# Designing a nanobody against uracil-DNA glycosylase

The target is uracil-DNA glycosylase from Rhodobacterales.

Target sequence: MTDDIASLREAIRACRICADRFAATRTRHAPRPVPWFDAGARILVCGQAPGLRVHEAGKPFHDRSGDRLRDWMGIGPETFYDTTRVAVVPTAFCFPGYDAKGSDLPPPPICWETWHHRVLDALGAAPLRILIGGYAFRRHLGDARPVREVVADWERLAPGTFVLPHPSWRNTAFLRRNPFVEAELVPALRTAVAAALSGGR

Starting nanobody, numbered sequentially rather than by an antibody scheme: QVQLVESGGGLVQSGDSLRLSCTASGRTSSIEVMGWYRQAPGKRRELVADITTLGDTDYADSVKGRFTISRDNTKDTVYLQMNSLKPEDTAVYYCNAYVLDTEIDYWGKGTQVTVSS

A model of the two together, with the target as the first chain:
Amino acid sequence: MTDDIASLREAIRACRICADRFAATRTRHAPRPVPWFDAGARILVCGQAPGLRVHEAGKPFHDRSGDRLRDWMGIGPETFYDTTRVAVVPTAFCFPGYDAKGSDLPPPPICWETWHHRVLDALGAAPLRILIGGYAFRRHLGDARPVREVVADWERLAPGTFVLPHPSWRNTAFLRRNPFVEAELVPALRTAVAAALSGGR
Amino acid sequence: QVQLVESGGGLVQSGDSLRLSCTASGRTSSIEVMGWYRQAPGKRRELVADITTLGDTDYADSVKGRFTISRDNTKDTVYLQMNSLKPEDTAVYYCNAYVLDTEIDYWGKGTQVTVSS
Repeated sequence: MTDDIASLREAIRACRICADRFAATRTRHAPRPVPWFDAGARILVCGQAPGLRVHEAGKPFHDRSGDRLRDWMGIGPETFYDTTRVAVVPTAFCFPGYDAKGSDLPPPPICWETWHHRVLDALGAAPLRILIGGYAFRRHLGDARPVREVVADWERLAPGTFVLPHPSWRNTAFLRRNPFVEAELVPALRTAVAAALSGGR
Repeated sequence: QVQLVESGGGLVQSGDSLRLSCTASGRTSSIEVMGWYRQAPGKRRELVADITTLGDTDYADSVKGRFTISRDNTKDTVYLQMNSLKPEDTAVYYCNAYVLDTEIDYWGKGTQVTVSS
């Protein structure tokens, strides 16, 4: 039995499972899930978890990293945020918070265990899946290799699945050391995105 | 996990220099960016300077020409040379490291820099 996707989205939006966990973090924040998906999406974007800026805005990839991701994909914000075309399903829907020193906490496993089988079943197979960073690789591919090794192996999964390093500008040195990402992977990704969005199939 | 330990803060007079250092330990091979942020009372934490593994640097406009960031990869240590210090540089200075594999920022506990007029 597949969940009604609107009801599932609302259930996630109302989720408070991690309330005590987040209240105990340095940020002392309440859960603010960011489910950004609808039926029929052609592209599934799977990252790690909302950061603080995304938590505050309630809008995924609403930051400089999102600008680079959209540039890599060859699309603008209007298309990226259209849930009938692009679904954004991170490994956790809430900002996890910071530890006592202010360092980011990992996505809580309970979020994946509670919601993701239902979400992925309700969405079904999208023609294009974009996985961003090591947590997404581990969850969707069972691949625990370092990010550089997984990304170097990108051609094996294309054009149906793309593996990306996080689009943070902080990864500029990594991109310089691995020029194939911008020279080969990104052009292939743009082609796949265009095909997924223009195809009716 | 990455641990960051800052040192070198203190009380100085306007026009003086200080050198901050921050040593990383743990899984340091995945660190792509190290840097310094600062937070004055009542203000948001702001970037001061950062440096990539390739030596590319970025500076806040308010410190350009006065502060220099450098990195010793053999010691997993980043330095901030602060020259011509001004009272407005008074803040807690936090070391930061960004790790590629986890996409997580790590922070030190901070070191106080106080510049009297």

The structures, and the effect of every substitution, are inferred from a computational model rather than measured.

## Round 1: Y98L

Y98L, in the binder's CDR3 loop, is predicted to be deleterious. Leucine keeps a hydrophobic side chain but gives up tyrosine's ring and hydroxyl. The model cannot place either version reliably on the target, so no contact explains the result. The starting design stays.

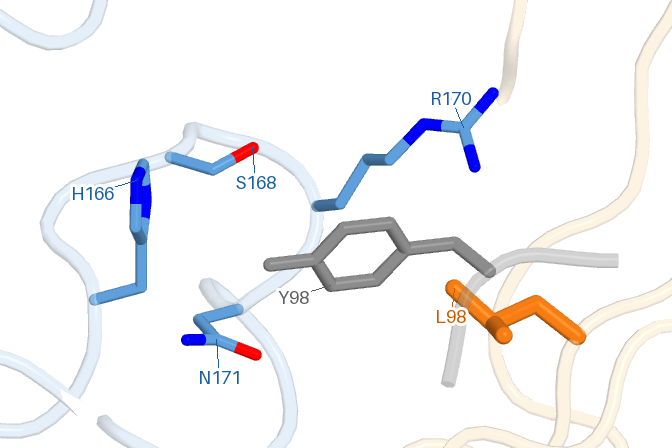
Y98L near target H166, S168, R170 and N171, with the old side chain in gray, the new one in orange and target residues in blue. Dashes in these pictures mark polar contacts in a single prediction; only those that persist from model to model count as bonds in the text.

## Round 2: E32Y

E32Y, in CDR1, comes out behind the starting design in the prediction. A negative charge gives way to a neutral aromatic ring, but the binding position is uncertain both before and after, so the cause is unknown. E32 is kept.

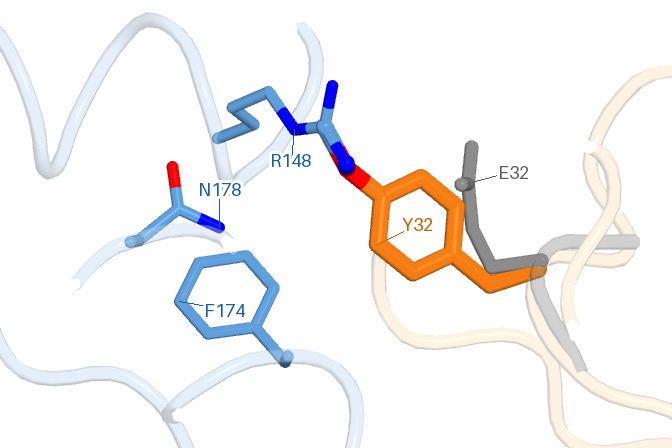
E32Y near target R148, F174 and N178, with the old binder laid onto the new pose.

## Round 3: D56A

D56A trims a CDR2 aspartate to a methyl group and gives a poorer predicted binder. Again there is no dependable complex in which to look for a reason, and the aspartate stays.

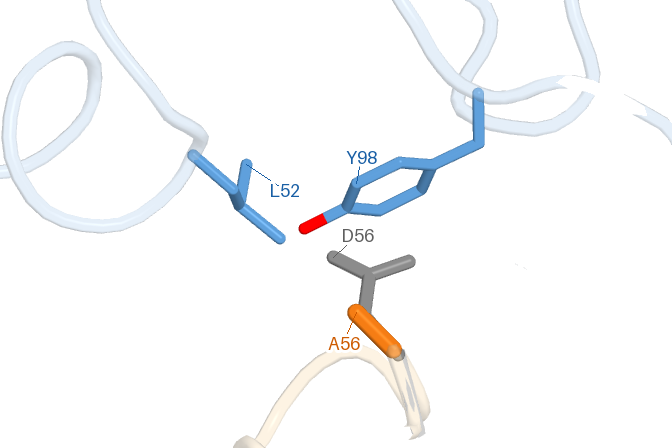
D56A near target L52 and Y98, with the old binder laid onto the new pose.

## Round 4: D105F

With D105F in CDR3, the nanobody is less likely to bind, by the model. Exchanging a small acid for a large hydrophobic ring leaves its placement unresolved. The starting sequence remains the best design so far.

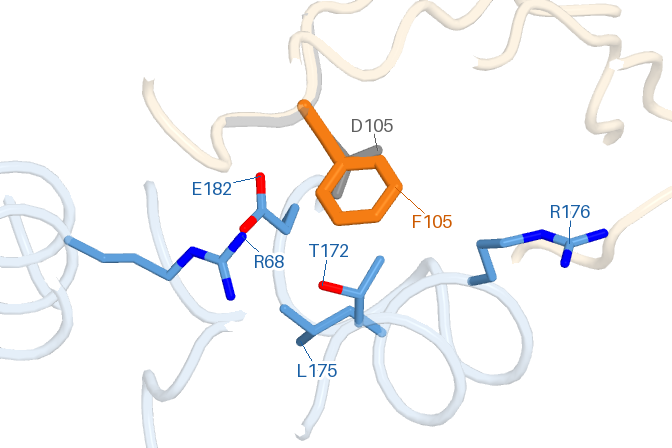
D105F near target R68, T172, L175, R176 and E182, with the old binder laid onto the new pose.

## Round 5: E103T

E103T, also in CDR3, is predicted to be beneficial. The model now settles on a binding position, in which binder T103 hydrogen-bonds to target Q48 and rests against target H166. Threonine is short and neutral, with a hydroxyl for hydrogen bonding and a methyl for packing. It may fit where a long, charged glutamate would be costly to bury, although there are no reliable glutamate contacts to compare. E103T is carried forward.

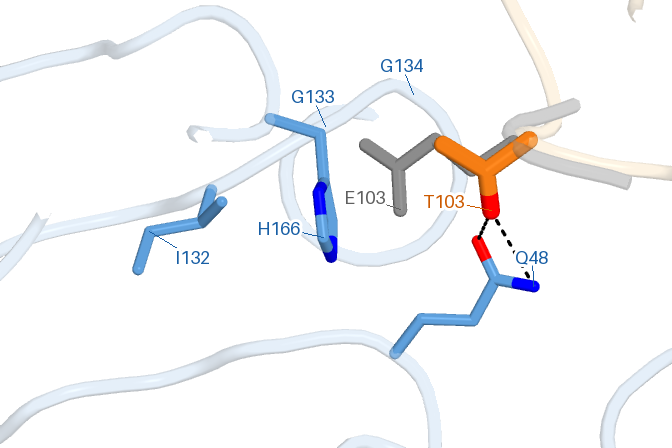
E103T with target Q48, I132, G133, G134 and H166.

## Round 6: D101G

D101G removes a CDR3 side chain, and the modelled interaction gets much weaker. Binder D101 lies against target P146 and V147, hydrogen-bonds to the backbone of V147, and shares a backbone-to-backbone hydrogen bond with target G134. With glycine, the nanobody no longer has a clear placement. Glycine could still make backbone bonds, so the loss may reflect the missing side chain, perhaps along with a looser loop. D101 stays.

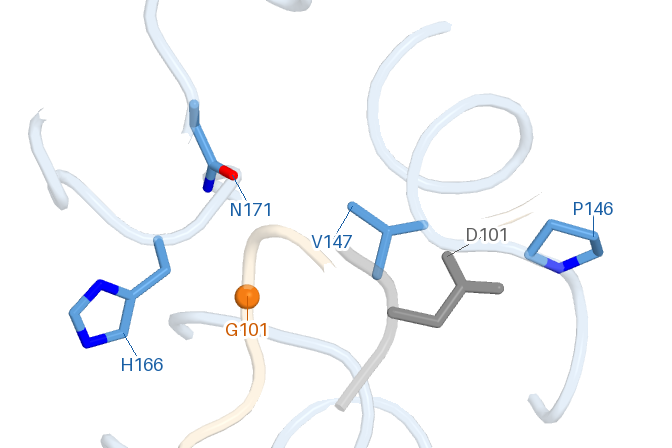
D101G near target P146, V147, H166 and N171, with the variant laid onto the earlier design's pose.

## Round 7: D50V

D50V, in CDR2, comes out far behind in the prediction. Binder D50 has no consistent partner on the target, yet valine leaves the model unsure of the whole complex. Direct contacts do not explain this, though the aspartate may help shape the nanobody's own binding surface. The substitution is dropped.

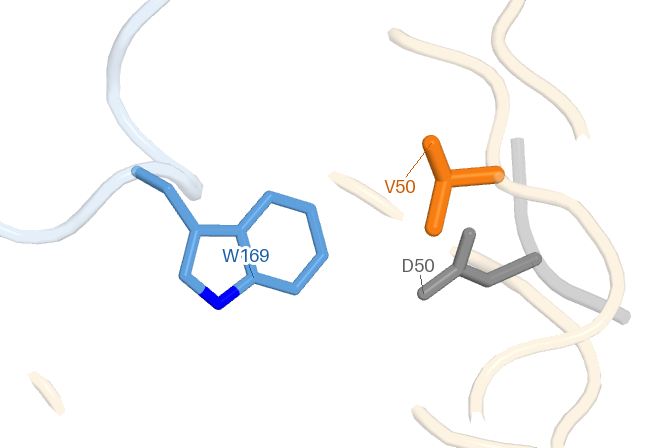
D50V with target W169.

## Round 8: T102R

T102R, in CDR3, is predicted to be strongly deleterious. Binder T102 sits against target Y135, and its backbone hydrogen-bonds to target Q48. With arginine, no dependable arrangement emerges. A long, charged side chain may be hard to accommodate where the loop's backbone runs this close to the target. T102 is retained.

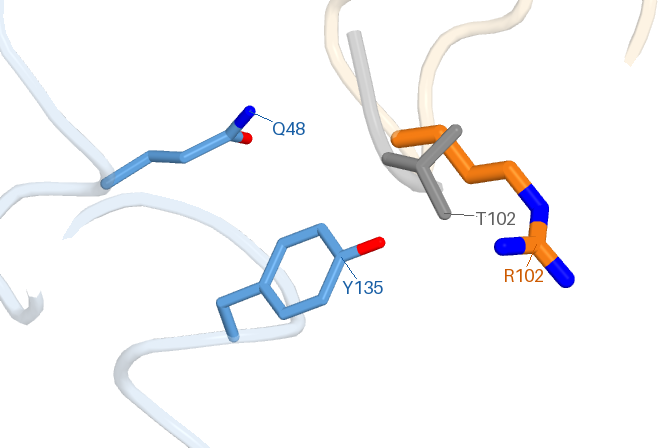
T102R with target Q48 and Y135.

## Round 9: T102I

T102I makes a much poorer predicted binder. Isoleucine branches like threonine, but it is larger and has no hydroxyl. Although it might seem a good partner for the ring of target Y135, the binding position becomes uncertain. Together, the arginine and isoleucine results suggest that this site favors threonine's small size, its hydroxyl, or both. The best design so far still carries only E103T.

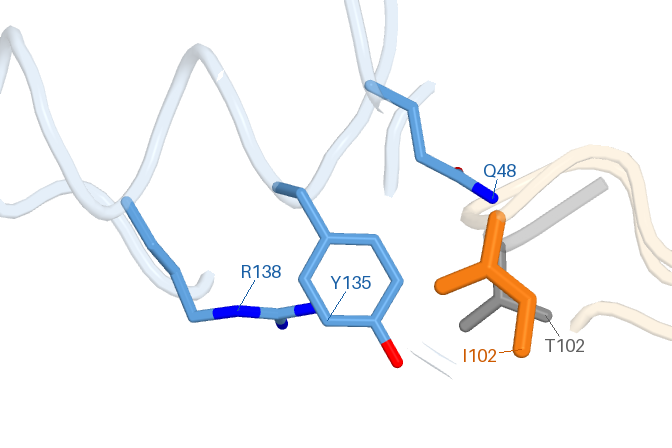
T102I with target Q48, Y135 and R138.

## Round 10: I104L

With I104L in CDR3, the modelled interaction gets much stronger. Both side chains pack against target D104 and P106, so a change of partners does not explain the gain. The two are isomers, with leucine branching one carbon farther from the backbone. That shape may fit the target's proline ring better or let the loop adopt an easier conformation. I104L joins E103T in the best design so far.

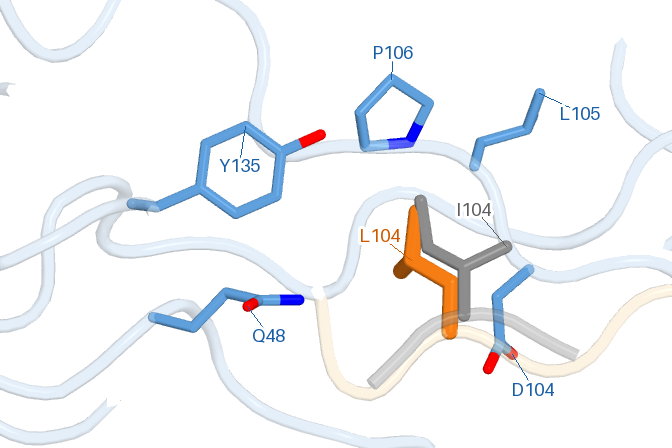
I104L with target Q48, D104, L105, P106 and Y135.

## Round 11: Y106L

Y106L, at the end of CDR3, comes out behind in the prediction. Binder Y106 only grazes target S103, whereas leucine makes fuller contact with it. Elsewhere, however, binder L100 loses its packing with target N171, binder T103 its hydrogen bond to target Q48, and binder L104 its packing with target P106. The local gain appears to come at the expense of the rest of the loop, and Y106 stays.

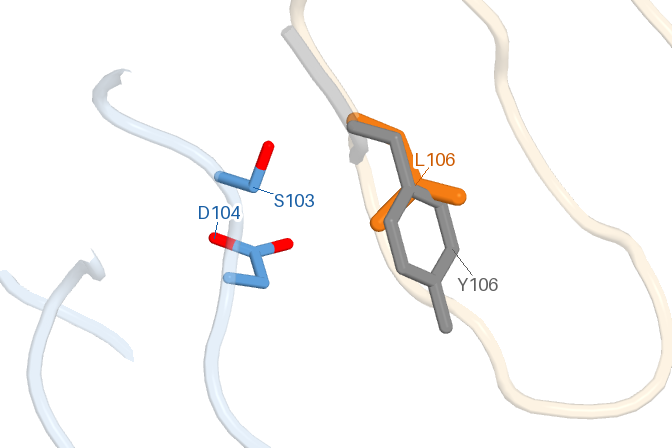
Y106L with target S103 and D104.

## Round 12: D101A

D101A leaves the nanobody far less likely to bind, by the model. The arrangement that holds the aspartate against target G134, P146 and V147 gives way to an uncertain one. Alanine is less flexible than glycine, so a looser loop is unlikely to be the whole explanation at this position. Both replacements lack the carboxylate, a group well suited to accepting a hydrogen bond from a backbone amide. D101 is kept.

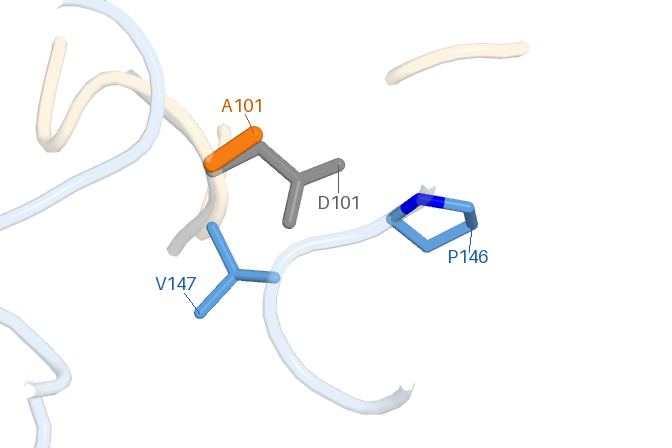
D101A with target P146 and V147.

## Round 13: V33I

V33I adds a single carbon in CDR1 and is predicted to be strongly deleterious. Binder V33 packs against target R170, while the isoleucine variant cannot be placed with confidence. Valine may match the space beside this arginine so closely that even a conservative enlargement disrupts the fit. The substitution is set aside.

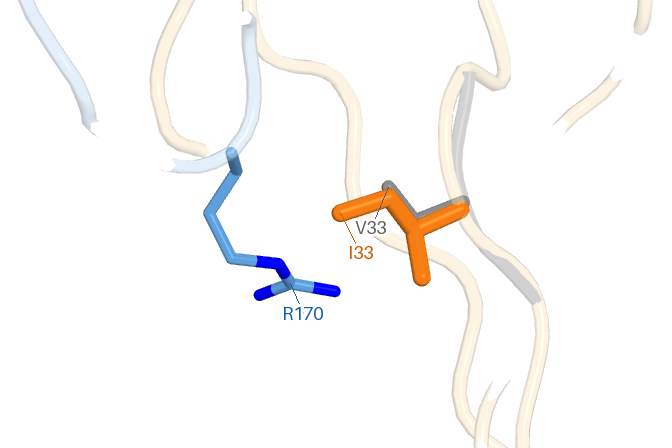
V33I near target R170, with the variant laid onto the earlier design's pose.

## Round 14: T52L

T52L, in CDR2, yields a much poorer predicted binder. Binder T52 rests on target A173, a helix residue whose small side chain allows a close approach. With leucine, the model finds no clear binding position. Extra bulk or the missing hydroxyl could be responsible, and this substitution cannot separate the two. T52 remains.

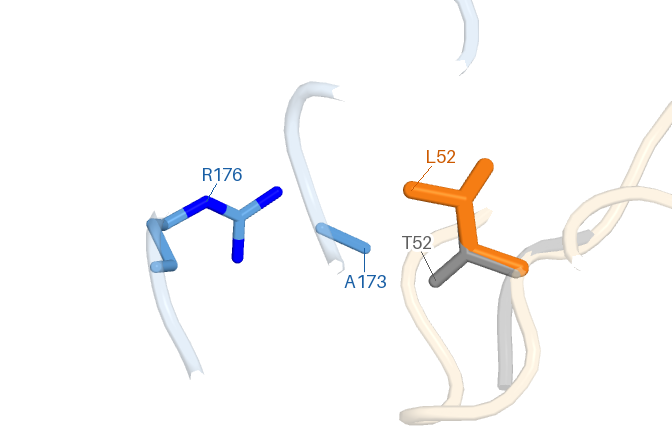
T52L near target A173 and R176, with the variant laid onto the earlier design's pose.

## Round 15: V33Q

With V33Q, the modelled interaction gets weaker. Glutamine hardly contacts target R170, and packing is also lost between binder E32 and target F174 and between binder L54 and target A173. The penalty is smaller than with isoleucine, perhaps because a flexible glutamine can bend away from a tight space. Neither seems to reproduce the compact fit of V33, which stays.

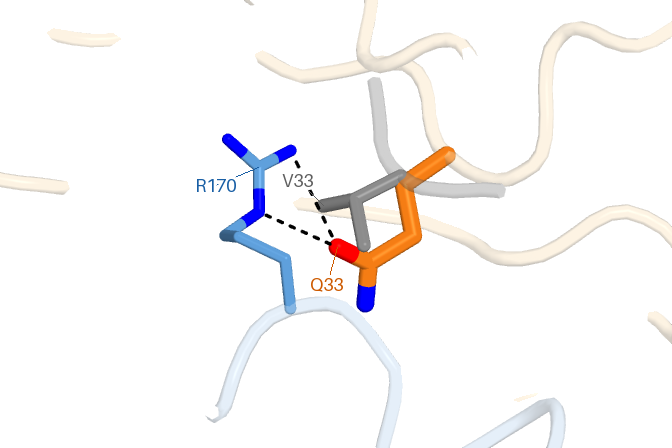
V33Q with target R170.

## Round 16: D56L

D56L, in CDR2, falls far behind the best design so far in the prediction. Binder D56 forms a salt bridge with target R176, whereas leucine only brushes target A173 and R176. The likely cost is the lost charge pair, with little packing to compensate. Alanine also removes this charge and fares poorly in round 3, though without a reliable structure. D56 is retained.

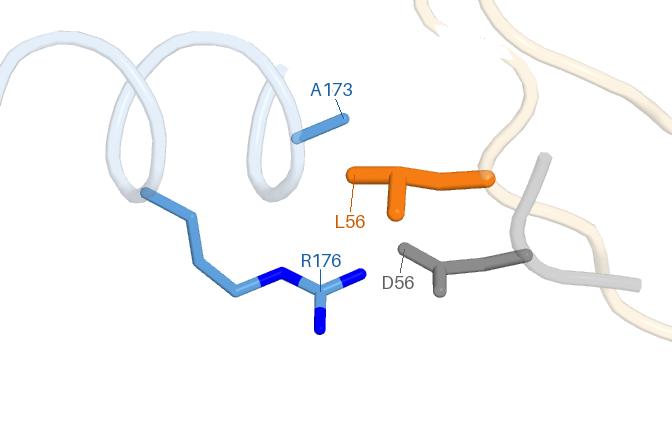
D56L with target A173 and R176.

## Round 17: L54Y

L54Y, also in CDR2, comes out ahead in the prediction. Like leucine, tyrosine lies against target A173 and R177, and its flat ring is a plausible partner for an arginine side chain.

The surrounding charges rearrange as well. Binder E32 gives up its salt bridge with target R177, its packing against target F174 and its hydrogen bond to that residue's backbone, and pairs with target R148 instead. Binder D56 gains a salt bridge with target R177. The benefit may come from the ring, the new pairings or both. L54Y is carried forward.

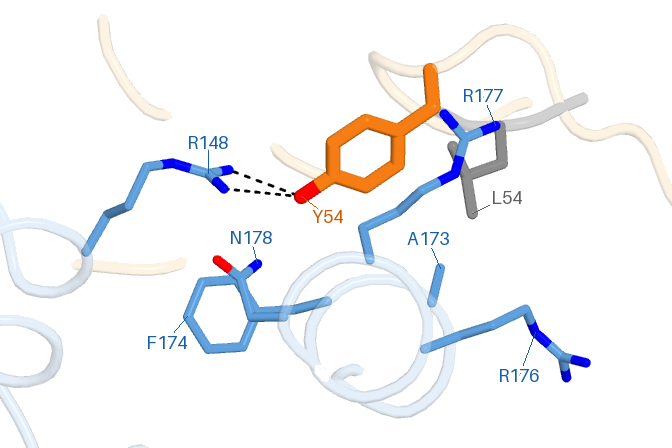
L54Y with target R148, A173, F174, R176, R177 and N178.

## Round 18: D101W

D101W is predicted to be strongly deleterious. The aspartate's hydrogen bonds and packing at target G134, P146 and V147 are replaced by an unresolved complex. Tryptophan offers far more surface than glycine or alanine yet fares similarly, which suggests that the site favors a short hydrogen-bond acceptor and that bulk is no substitute. D101 stays.

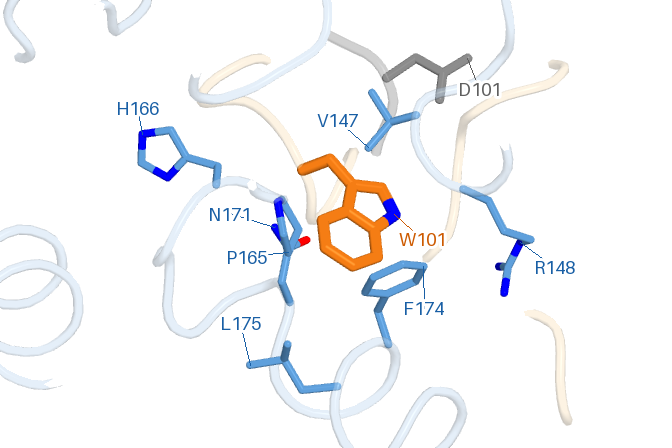
D101W near target V147, R148, P165, H166, N171, F174 and L175, with the variant laid onto the earlier design's pose.

## The final design

The best design overall is L54Y+E103T+I104L. It is a far better predicted binder than the starting nanobody, and its interface is modelled with confidence.

Final sequence: QVQLVESGGGLVQSGDSLRLSCTASGRTSSIEVMGWYRQAPGKRRELVADITTYGDTDYADSVKGRFTISRDNTKDTVYLQMNSLKPEDTAVYYCNAYVLDTTLDYWGKGTQVTVSS

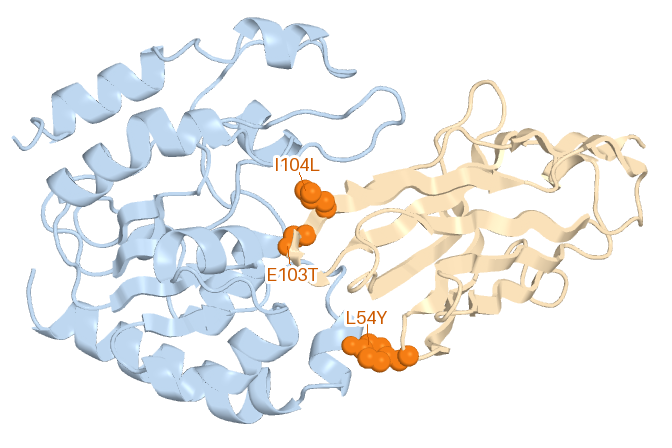
The whole final complex, with the target in pale blue, the binder in pale orange and the side chains that differ from the start as orange spheres.

## What this target wants from a binder

The predictions favor a closely fitted CDR3 with aspartate at 101, threonine at 102 and 103, and leucine at 104. Binder D101 engages the target backbone at G134 and V147, the two compact threonines meet target Q48, Y135 and H166, and binder L104 covers target D104 and P106.

Neighboring residues extend this surface. Binder Y98 contacts target R170 and N171, while binder D105 pairs with target R170 and makes backbone hydrogen bonds with target D104, despite their like charges. Binder Y106 and framework W107 lie along the target loop from K101 to S103.

In CDR1 and CDR2, the model favors acids facing the target's arginines, with binder E32 at target R148 and binder D56 at target R177. It also prefers small side chains where the approach seems tight, as with binder V33 near target R170 and binder T52 on target A173. At binder position 54, tyrosine is favored over leucine.

The predictions argue against removing the binder's acids at 32, 50, 56, 101 and 105, although the substitutions at 32 and 105 are judged only from uncertain structures and D50 has no steady target partner. They also disfavor enlarging positions 33, 52 or 102, keeping glutamate at 103, and replacing Y98 or Y106 with leucine. Overall, they favor matching shape and preserving polar partners over simply adding hydrophobic bulk.